A nanobody against a DUF2513 domain-containing protein

Our target was a DUF2513 domain-containing protein from Bacillaceae.

Target sequence: MPKLRVTLFHEILEQLEADQLQGTKAREYRCAVGTCTPYDVVHHAEVLLQEGFISGVVTNSKDYRDVFVDDILVKGHELLALMGNQRILAGAKQLLGETYEKATPGILLDALNLAMKQHKSIQEELAV

Starting nanobody, numbered sequentially along the chain: QVQLVESGGGSVQAGGSLRLSCAASGSTSSIRVMGWFRQAPGKEREGVAALNTLFETTYYADSVKGRFTVSLDNAKNTVYLQMNSLKPEDTALYYCAARKFSWGDKLSPSEYAYWGQGTQVTVSA

Predicted complex (target, then binder):
Amino acid sequence: MPKLRVTLFHEILEQLEADQLQGTKAREYRCAVGTCTPYDVVHHAEVLLQEGFISGVVTNSKDYRDVFVDDILVKGHELLALMGNQRILAGAKQLLGETYEKATPGILLDALNLAMKQHKSIQEELAV
Amino acid sequence: QVQLVESGGGSVQAGGSLRLSCAASGSTSSIRVMGWFRQAPGKEREGVAALNTLFETTYYADSVKGRFTVSLDNAKNTVYLQMNSLKPEDTALYYCAARKFSWGDKLSPSEYAYWGQGTQVTVSA
Repeated sequence: MPKLRVTLFHEILEQLEADQLQGTKAREYRCAVGTCTPYDVVHHAEVLLQEGFISGVVTNSKDYRDVFVDDILVKGHELLALMGNQRILAGAKQLLGETYEKATPGILLDALNLAMKQHKSIQEELAV
Repeated sequence: QVQLVESGGGSVQAGGSLRLSCAASGSTSSIRVMGWFRQAPGKEREGVAALNTLFETTYYADSVKGRFTVSLDNAKNTVYLQMNSLKPEDTALYYCAARKFSWGDKLSPSEYAYWGQGTQVTVSA
């Protein structure tokens, strides 16, 4: 099984949000050279699909499995936005500890939402 | 609008070390990747090292792996390049660059929008 990577989930979602093309194939997403393979990208796209962060269809050819990506969904936009906030992301990393870099999108989103609530609570306490 | 200022260049004998710094200013919160590039006379600009600013993951050209280290001081929006075991082949004008997206080739110059003026590194035999 390909190793899960939080950075690859982020790159896929960021690229989808920036690229307004519907009906893209996961194998066509650009990775940094030597950091991932089309196989890794397909696996991460499938996880995002299964957990409801993107819409699309798993496709099978004779030799290859792919994901035909339809669109980024509300949970995908939320995950992307929260990961882009340095303080919230650092909070989620602290909450998850050693499992942070291998977290699934759902676990990461839950940790980011918890980190956001904790940050807001601290700010309100200091303001009083 | 992002501005980048490099420092730390100079001359050194082979086997020596230098540390380059690149301070970013302006709209820095949207920067996603910062990188170091170099250009020797008569050659095309090439990627040396890069760092994702959200996750602090690092990327290196094969020619510098094990010798160069890129790092980030996020509080100061400053990226560093520690260059050890320098070789005459490392002689070049070194540029800092930044971009506002994470995907794609971190070491491709064409993927970067913001550039510093460069700092010269000269390694003598």

Every structure here was computed rather than measured, and every verdict on binding is a prediction drawn from a modelled interface.

Step 1 was S102Y, in the nanobody's CDR3. Judged against the baseline, at this point the starting design, its predicted effect on binding was a large reduction. Ser102 had hydrogen-bonded to the target's helical Glu14 through both backbone and side chain. With tyrosine there, no reliable complex emerged, perhaps because the ring was too bulky for so close an approach.

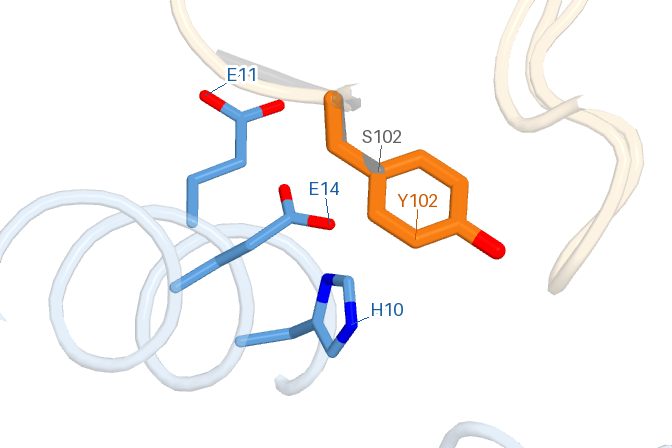
S102Y overlaid on the starting pose near target His10, Glu11 and Glu14, with the old side chain gray, the new one orange and target residues blue. Each close-up shows one of several predicted models, with close polar atoms joined by dashes; a bond that most other predictions lack is treated as absent in the text.

Step 2 combined S29D/F101Y/W103Y, and predicted binding improved. In CDR3, Trp103 had rested against the target's Glu14, Gln15 and Ala18. Tyr103 kept Glu14 and Gln15, gave up Ala18, and reached Glu11 and the loop residue Arg30. A smaller ring with a polar tip plausibly suited these charged and polar neighbors. Position 101 only grazed the target, and position 29, in CDR1, made no lasting contact either way. The gain came even though the nanobody's Arg32 lost its salt bridge to Glu14. We could not credit any single mutation, and all three went into the new baseline.

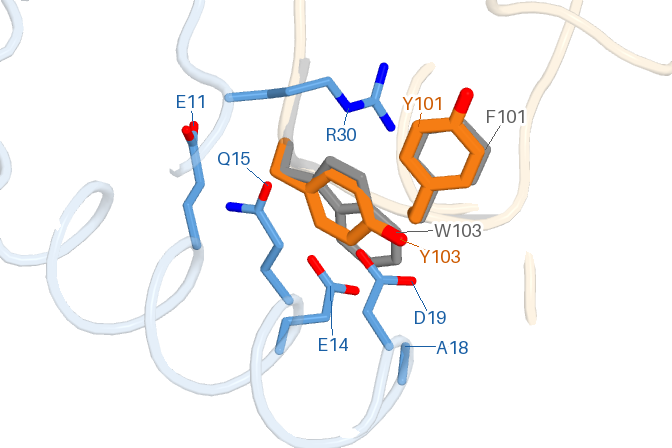
W103Y and F101Y, with target residues including Glu11, Glu14, Gln15 and Arg30.

Step 3 tried R32K/Y103F/K106R, which was predicted to bind far worse than the baseline. The contacts gave little explanation. Lys32, in CDR1, brushed the target's Glu14 much as the arginine had. Phe103 kept the tyrosine's partners and added Cys31, while Arg106 preserved the salt bridge to Glu11 and leaned on Ala32. In CDR2, the nanobody's Leu54 and Phe55 gained contacts, though its Tyr59 left the target's Thr35. Touching more residues did not guarantee a better prediction.

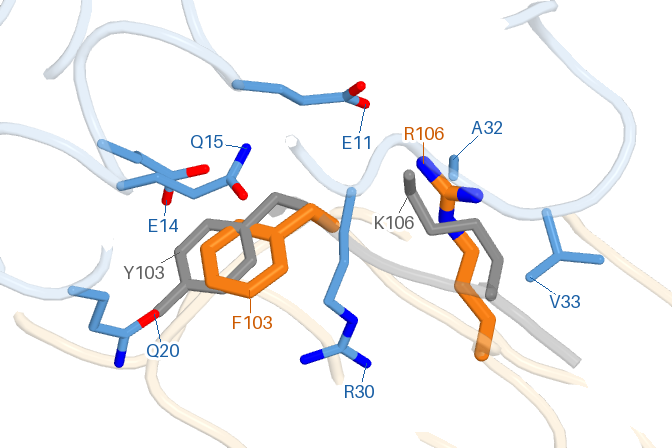
Y103F and K106R, with target residues including Glu11, Glu14, Gln15, Arg30 and Ala32.

Step 4 brought in F55R/S102V/G104V, for which we expected much weaker binding than the baseline's. The variant had no trustworthy pose. The nanobody's Phe55 had sat against the target's Val6, Thr7, His10 and Leu89, a largely nonpolar helical patch unlikely to welcome arginine's charge. Valine also removed the hydroxyl at 102 and added bulk at 104, next to the target loop. Any of these could have been responsible.

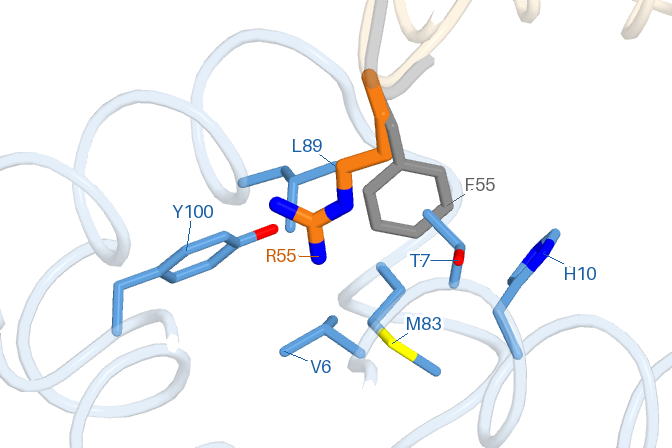
F55R placed on the baseline pose, with target Val6, Thr7, His10, Met83, Leu89 and Tyr100.

In step 5, with G104P alone, the modelled association seemed to deteriorate sharply. The nanobody's Gly104 had only skimmed the target loop at Arg30, Cys31 and Ala32. Proline pressed against Arg30 and Cys31, while elsewhere Phe55 reached the target's Met83 and Ser102 bonded to its His10. Those gains did not account for the result. Proline restricts the backbone and lacks an amide hydrogen, so CDR3 may have needed a backbone shape or bonding ability that glycine allowed.

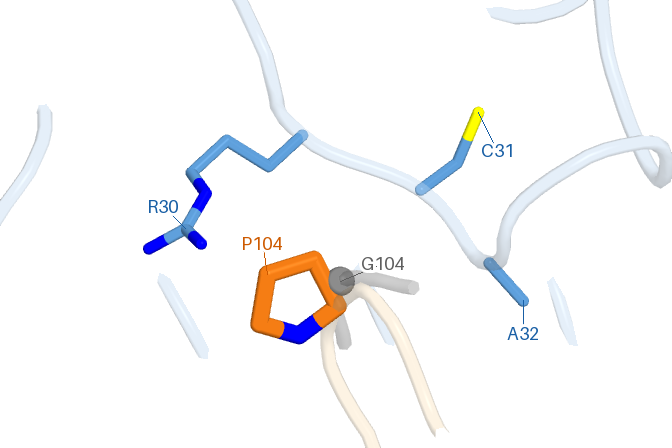
G104P beside target Arg30, Cys31 and Ala32.

Step 6, Y103D, was predicted to impair binding severely. The nanobody's tyrosine had spanned the target's Glu11, Glu14, Gln15 and Arg30, whereas the aspartate variant could not be placed with confidence. It exchanged a broad ring for a short, negative side chain beside glutamates, so lost packing and repulsion were both plausible causes.

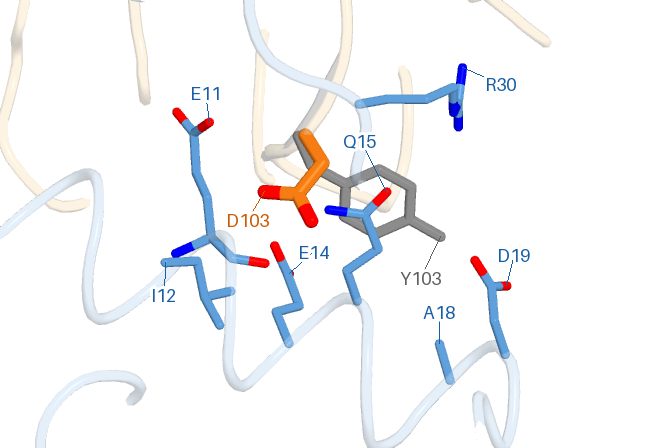
Y103D placed on the baseline pose, with target residues including Glu11, Glu14, Gln15 and Arg30.

Step 7 put Y103N at the same site, and the predicted effect was again a large reduction, with no dependable pose. Asparagine is about the size of aspartate but neutral, so repulsion from the target's glutamates could not be the whole story. Together, these steps suggested that the nanobody needed the reach and flat surface of a ring here.

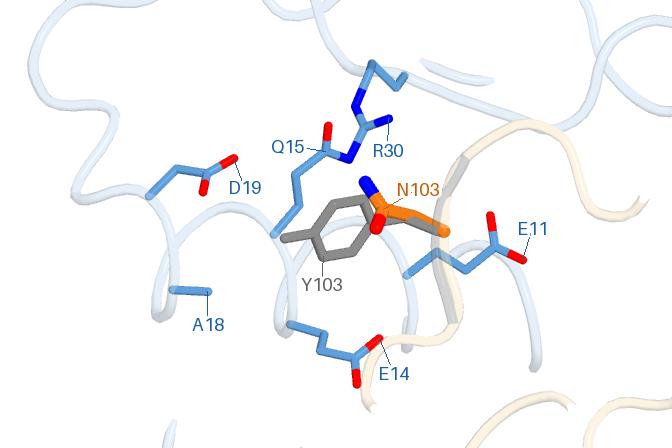
Y103N overlaid on the baseline pose, with target residues including Glu11, Glu14, Gln15 and Arg30.

Step 8 was R32H/Y101H/S102R, after which predicted binding deteriorated greatly. No convincing complex formed. The nanobody's Arg32 and Tyr101 had been only lightly engaged, but Ser102 had been hydrogen-bonded to the target's Glu14. An arginine might look like a natural partner for that glutamate, yet it may have been too long for the space serine occupied. That would fit step 1, although the histidines could also have contributed.

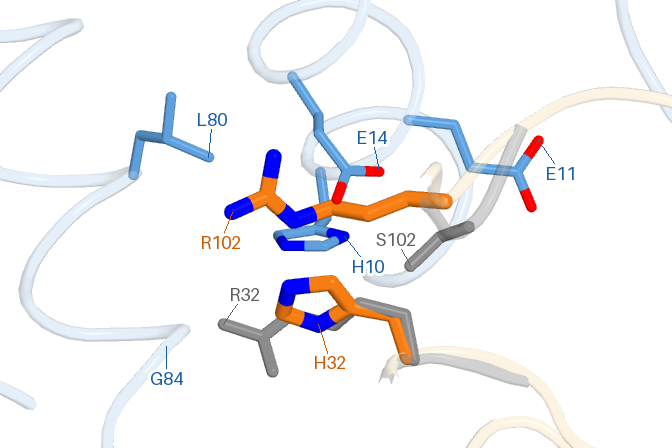
S102R and R32H placed on the baseline pose, with target residues including His10, Glu11 and Glu14.

Step 9, R32K/Y103G/G104S, was predicted to bind much worse than the baseline. Its pose was too uncertain to read contacts from. Glycine at 103 removed the whole side chain that had covered the target's Glu11, Glu14, Gln15 and Arg30, echoing steps 6 and 7. We could not separate that loss from the lysine at 32 or the serine at 104.

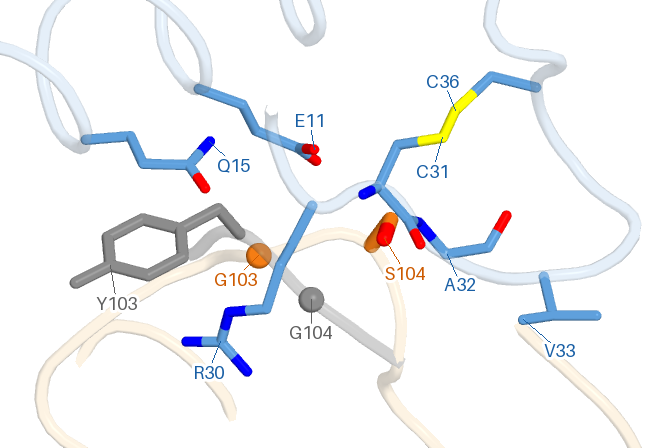
Y103G and G104S overlaid on the baseline pose, with target residues including Glu11, Gln15, Arg30, Cys31 and Ala32.

For step 10, L54H/K100R/Y101R, we expected binding to be far weaker than the baseline's. In CDR2, Leu54 had lain against the target's Gly84, and histidine met Gln86 instead. In CDR3, position 100 still only grazed Glu14, while Arg101 formed a new salt bridge to Asp19. The nanobody's Phe55 and Ser102 also gained contacts. A polar ring may have been a poor substitute for leucine, and exposed salt bridges often contribute little, but the contacts left the size of the drop unexplained.

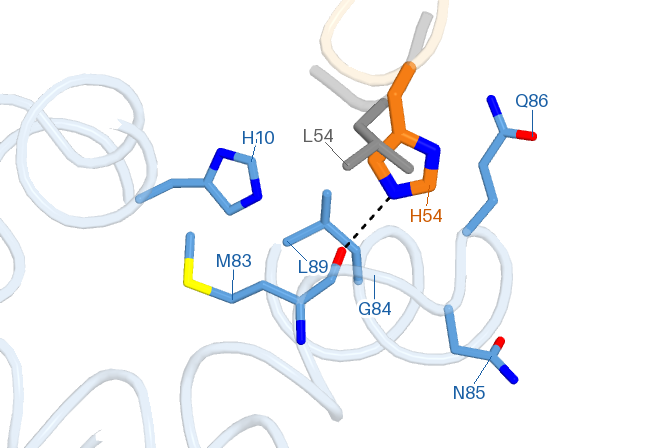
L54H, with target residues including His10, Gly84, Gln86 and Leu89.

Step 11 made the CDR2 mutation E56G, and the modelled association seemed to weaken drastically. The nanobody's Glu56 had hardly met the target's Gln86, yet the glycine variant had no credible pose. Lost contact was an unlikely explanation. Glycine may instead have loosened the loop that presented Leu54 and Phe55.

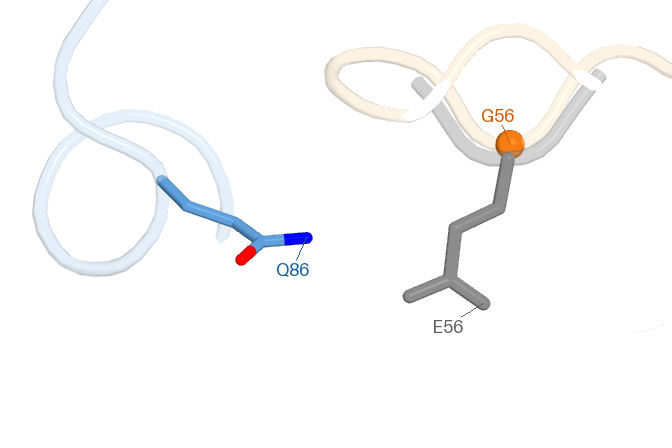
E56G placed on the baseline pose near target Gln86.

Step 12, K106Y in CDR3, was predicted to improve binding. Lys106 had formed a salt bridge with the target's Glu11, and tyrosine gave that up to lie against Ala32 in the target loop. Elsewhere, the nanobody's Arg32 recovered its salt bridge to Glu14, Phe55 reached Met83, and the framework residue Asn74 met Gln86. A ring may have suited the small, nonpolar alanine, and the scattered gains suggested that the whole nanobody had settled a little differently. This variant became the baseline.

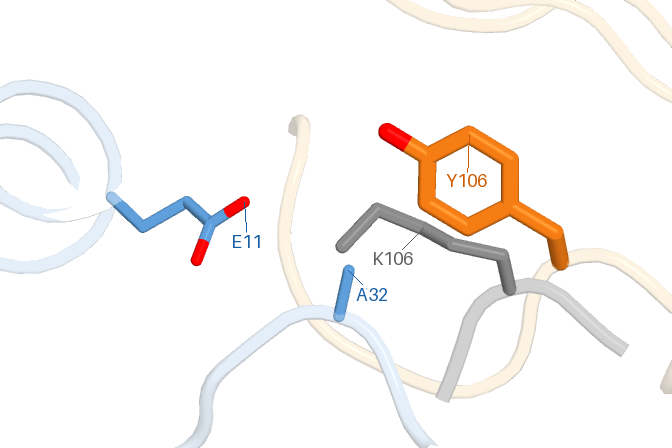
K106Y beside target Glu11 and Ala32.

Step 13 was E111I, also in CDR3, and its predicted effect against the new baseline was a large reduction. Glu111 had made a salt bridge with the target's Arg30, whereas isoleucine found no stable partner. The nanobody's Tyr103 also lost Glu11 and Asn74 lost Gln86, and new contacts from Leu54 and Tyr101 did not compensate. Unlike the salt bridge surrendered in step 12, this one appeared to matter, perhaps by holding CDR3 against the target loop.

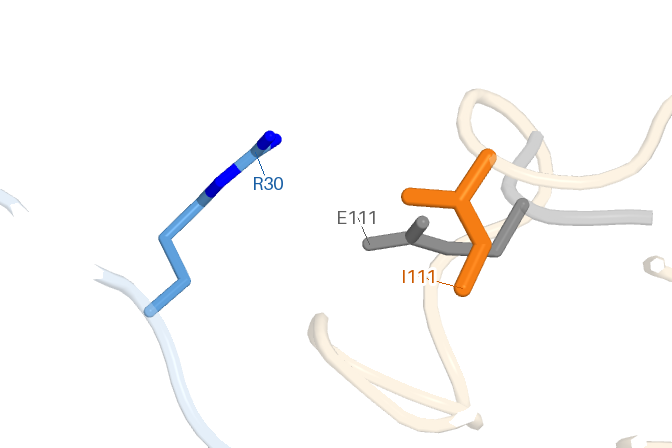
E111I near target Arg30.

After step 14, T53I/L54M/S102E, predicted binding deteriorated steeply, and the complex could not be modelled with confidence. The nanobody's Thr53 had only brushed the target's Gln86, while Leu54 had nestled against His10, Gly84 and Gln86. Both replacements were nonpolar but differently shaped. Glutamate at 102 was the more obvious suspect, since it put a longer, negative side chain where serine had bonded to Glu14, though it was never tested alone.

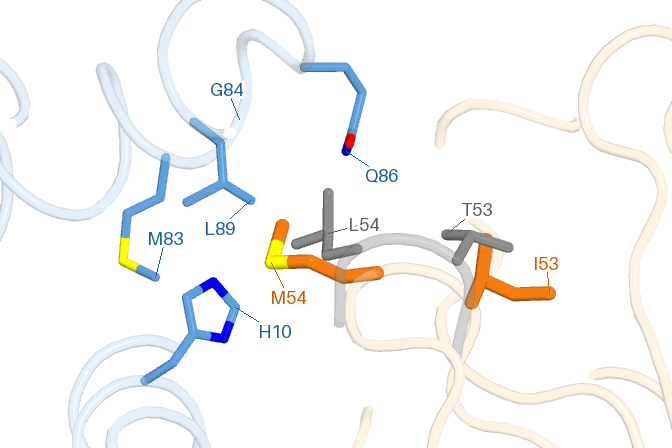
L54M and T53I, with target His10, Met83, Gly84, Gln86 and Leu89.

Step 15, R32S in CDR1, was predicted to bind worse than the baseline, though the loss was not a drastic one. The arginine's salt bridge to the target's Glu14 gave way to a glancing contact from the short, neutral serine. Meanwhile the nanobody's Tyr101 settled against Glu14 and Ala18, and Ser102 gained a hydrogen bond to His10, which may have softened the loss. Arginine appeared helpful here, but the pose survived without it.

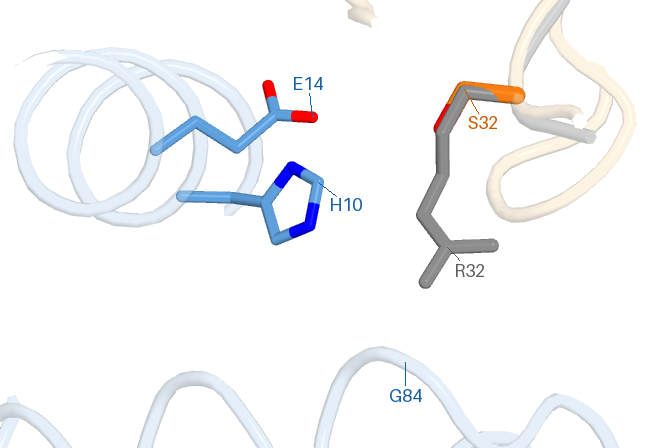
R32S, with target His10, Glu14 and Gly84.

For step 16, R32H/Y101I/Y106F, we expected much weaker binding than the baseline's, and no reliable pose was found. Histidine is shorter than arginine and mostly neutral, making it a poor salt-bridge partner for the target's Glu14. The other mutations removed a lightly engaged ring at 101 and the hydroxyl of the tyrosine lying on the target's Ala32. Since losing Arg32 alone had cost less in step 15, either histidine itself or the accompanying changes presumably added to the damage.

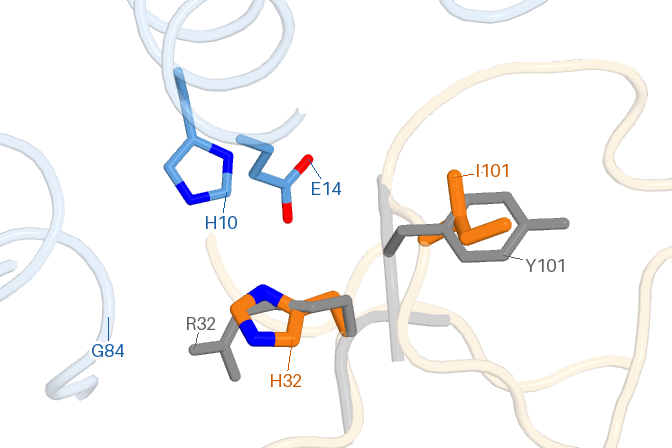
R32H and Y101I overlaid on the baseline pose, with target His10, Glu14 and Gly84.

With step 17, T53V/Y103W/D105S, the modelled association seemed to deteriorate greatly. The nanobody's Val53 gained a backbone hydrogen bond to the target's Gln86, but CDR3 lost ground. Trp103 kept Glu14, Gln15 and Arg30 while losing Glu11 and Cys31, and Ser105 only skimmed Val33, against which aspartate had rested. Between them, Gly104, whose backbone in this baseline bonded to the backbones of Cys31 and Val33, lost its bond to Val33. CDR3 seemed to have eased away from the target loop, though we could not say which mutation was responsible.

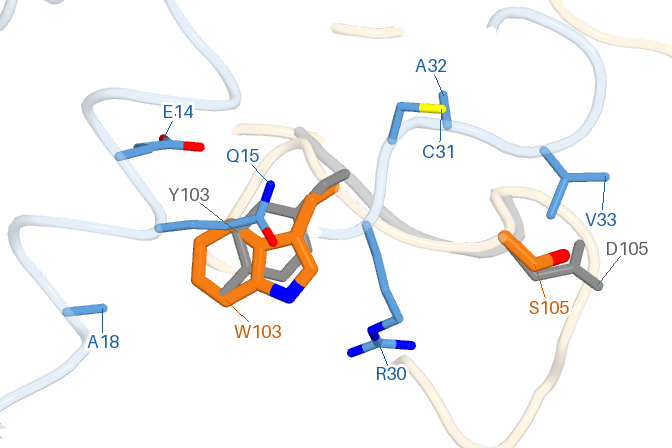
Y103W and D105S, with target residues including Glu14, Gln15, Arg30, Cys31 and Val33.

Step 18, S102H/G104W/Y106L, was predicted to impair binding heavily, and it left no convincing complex. Histidine replaced the serine that bonded to the target's Glu14, and leucine replaced the ring on its Ala32. Tryptophan put the largest side chain where glycine had let the backbone pair with Cys31 and Val33. Crowding at 102 or 104 was a reasonable guess, but the three effects could not be separated.

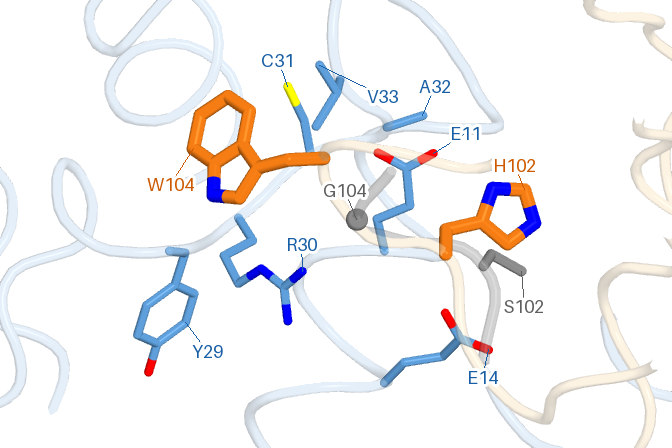
G104W and S102H placed on the baseline pose, with target residues including Glu14, Cys31, Ala32 and Val33.

The best design overall was therefore the one from step 12, carrying S29D/F101Y/W103Y/K106Y. It was predicted to bind far better than the starting nanobody, with moderate confidence in the modelled interface.

Final sequence: QVQLVESGGGSVQAGGSLRLSCAASGSTDSIRVMGWFRQAPGKEREGVAALNTLFETTYYADSVKGRFTVSLDNAKNTVYLQMNSLKPEDTALYYCAARKYSYGDYLSPSEYAYWGQGTQVTVSA

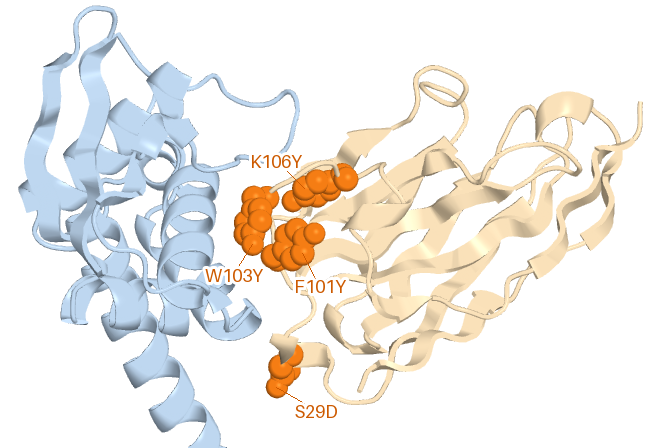
The whole final complex, with the target pale blue, the nanobody pale orange and the side chains that differ from the start as orange spheres.

So what did this target want from a binder? Along the helical face around its Glu14, the predictions favored a small hydrogen-bonding serine at nanobody position 102, an arginine at 32 to pair with that glutamate, and an aromatic ring at 103, with tyrosine in the best design. Against the target loop from Arg30 to Val33, they favored glycine at 104 for close backbone pairing, tyrosine over lysine at 106, and a glutamate at 111 facing Arg30, with Asp105 retained beside Val33. In CDR2, the favored designs kept nonpolar Leu54 against His10, Gly84 and Gln86, and aromatic Phe55 on the patch around Val6, Met83 and Leu89, although neither was mutated alone.

The predictions argued against bulk at 102, short polar side chains at 103, proline at 104, glycine at 56 and removal of the charge at 32 or 111. They also argued against judging a mutation by its new contacts alone, since several variants gained contacts and were still expected to bind far worse.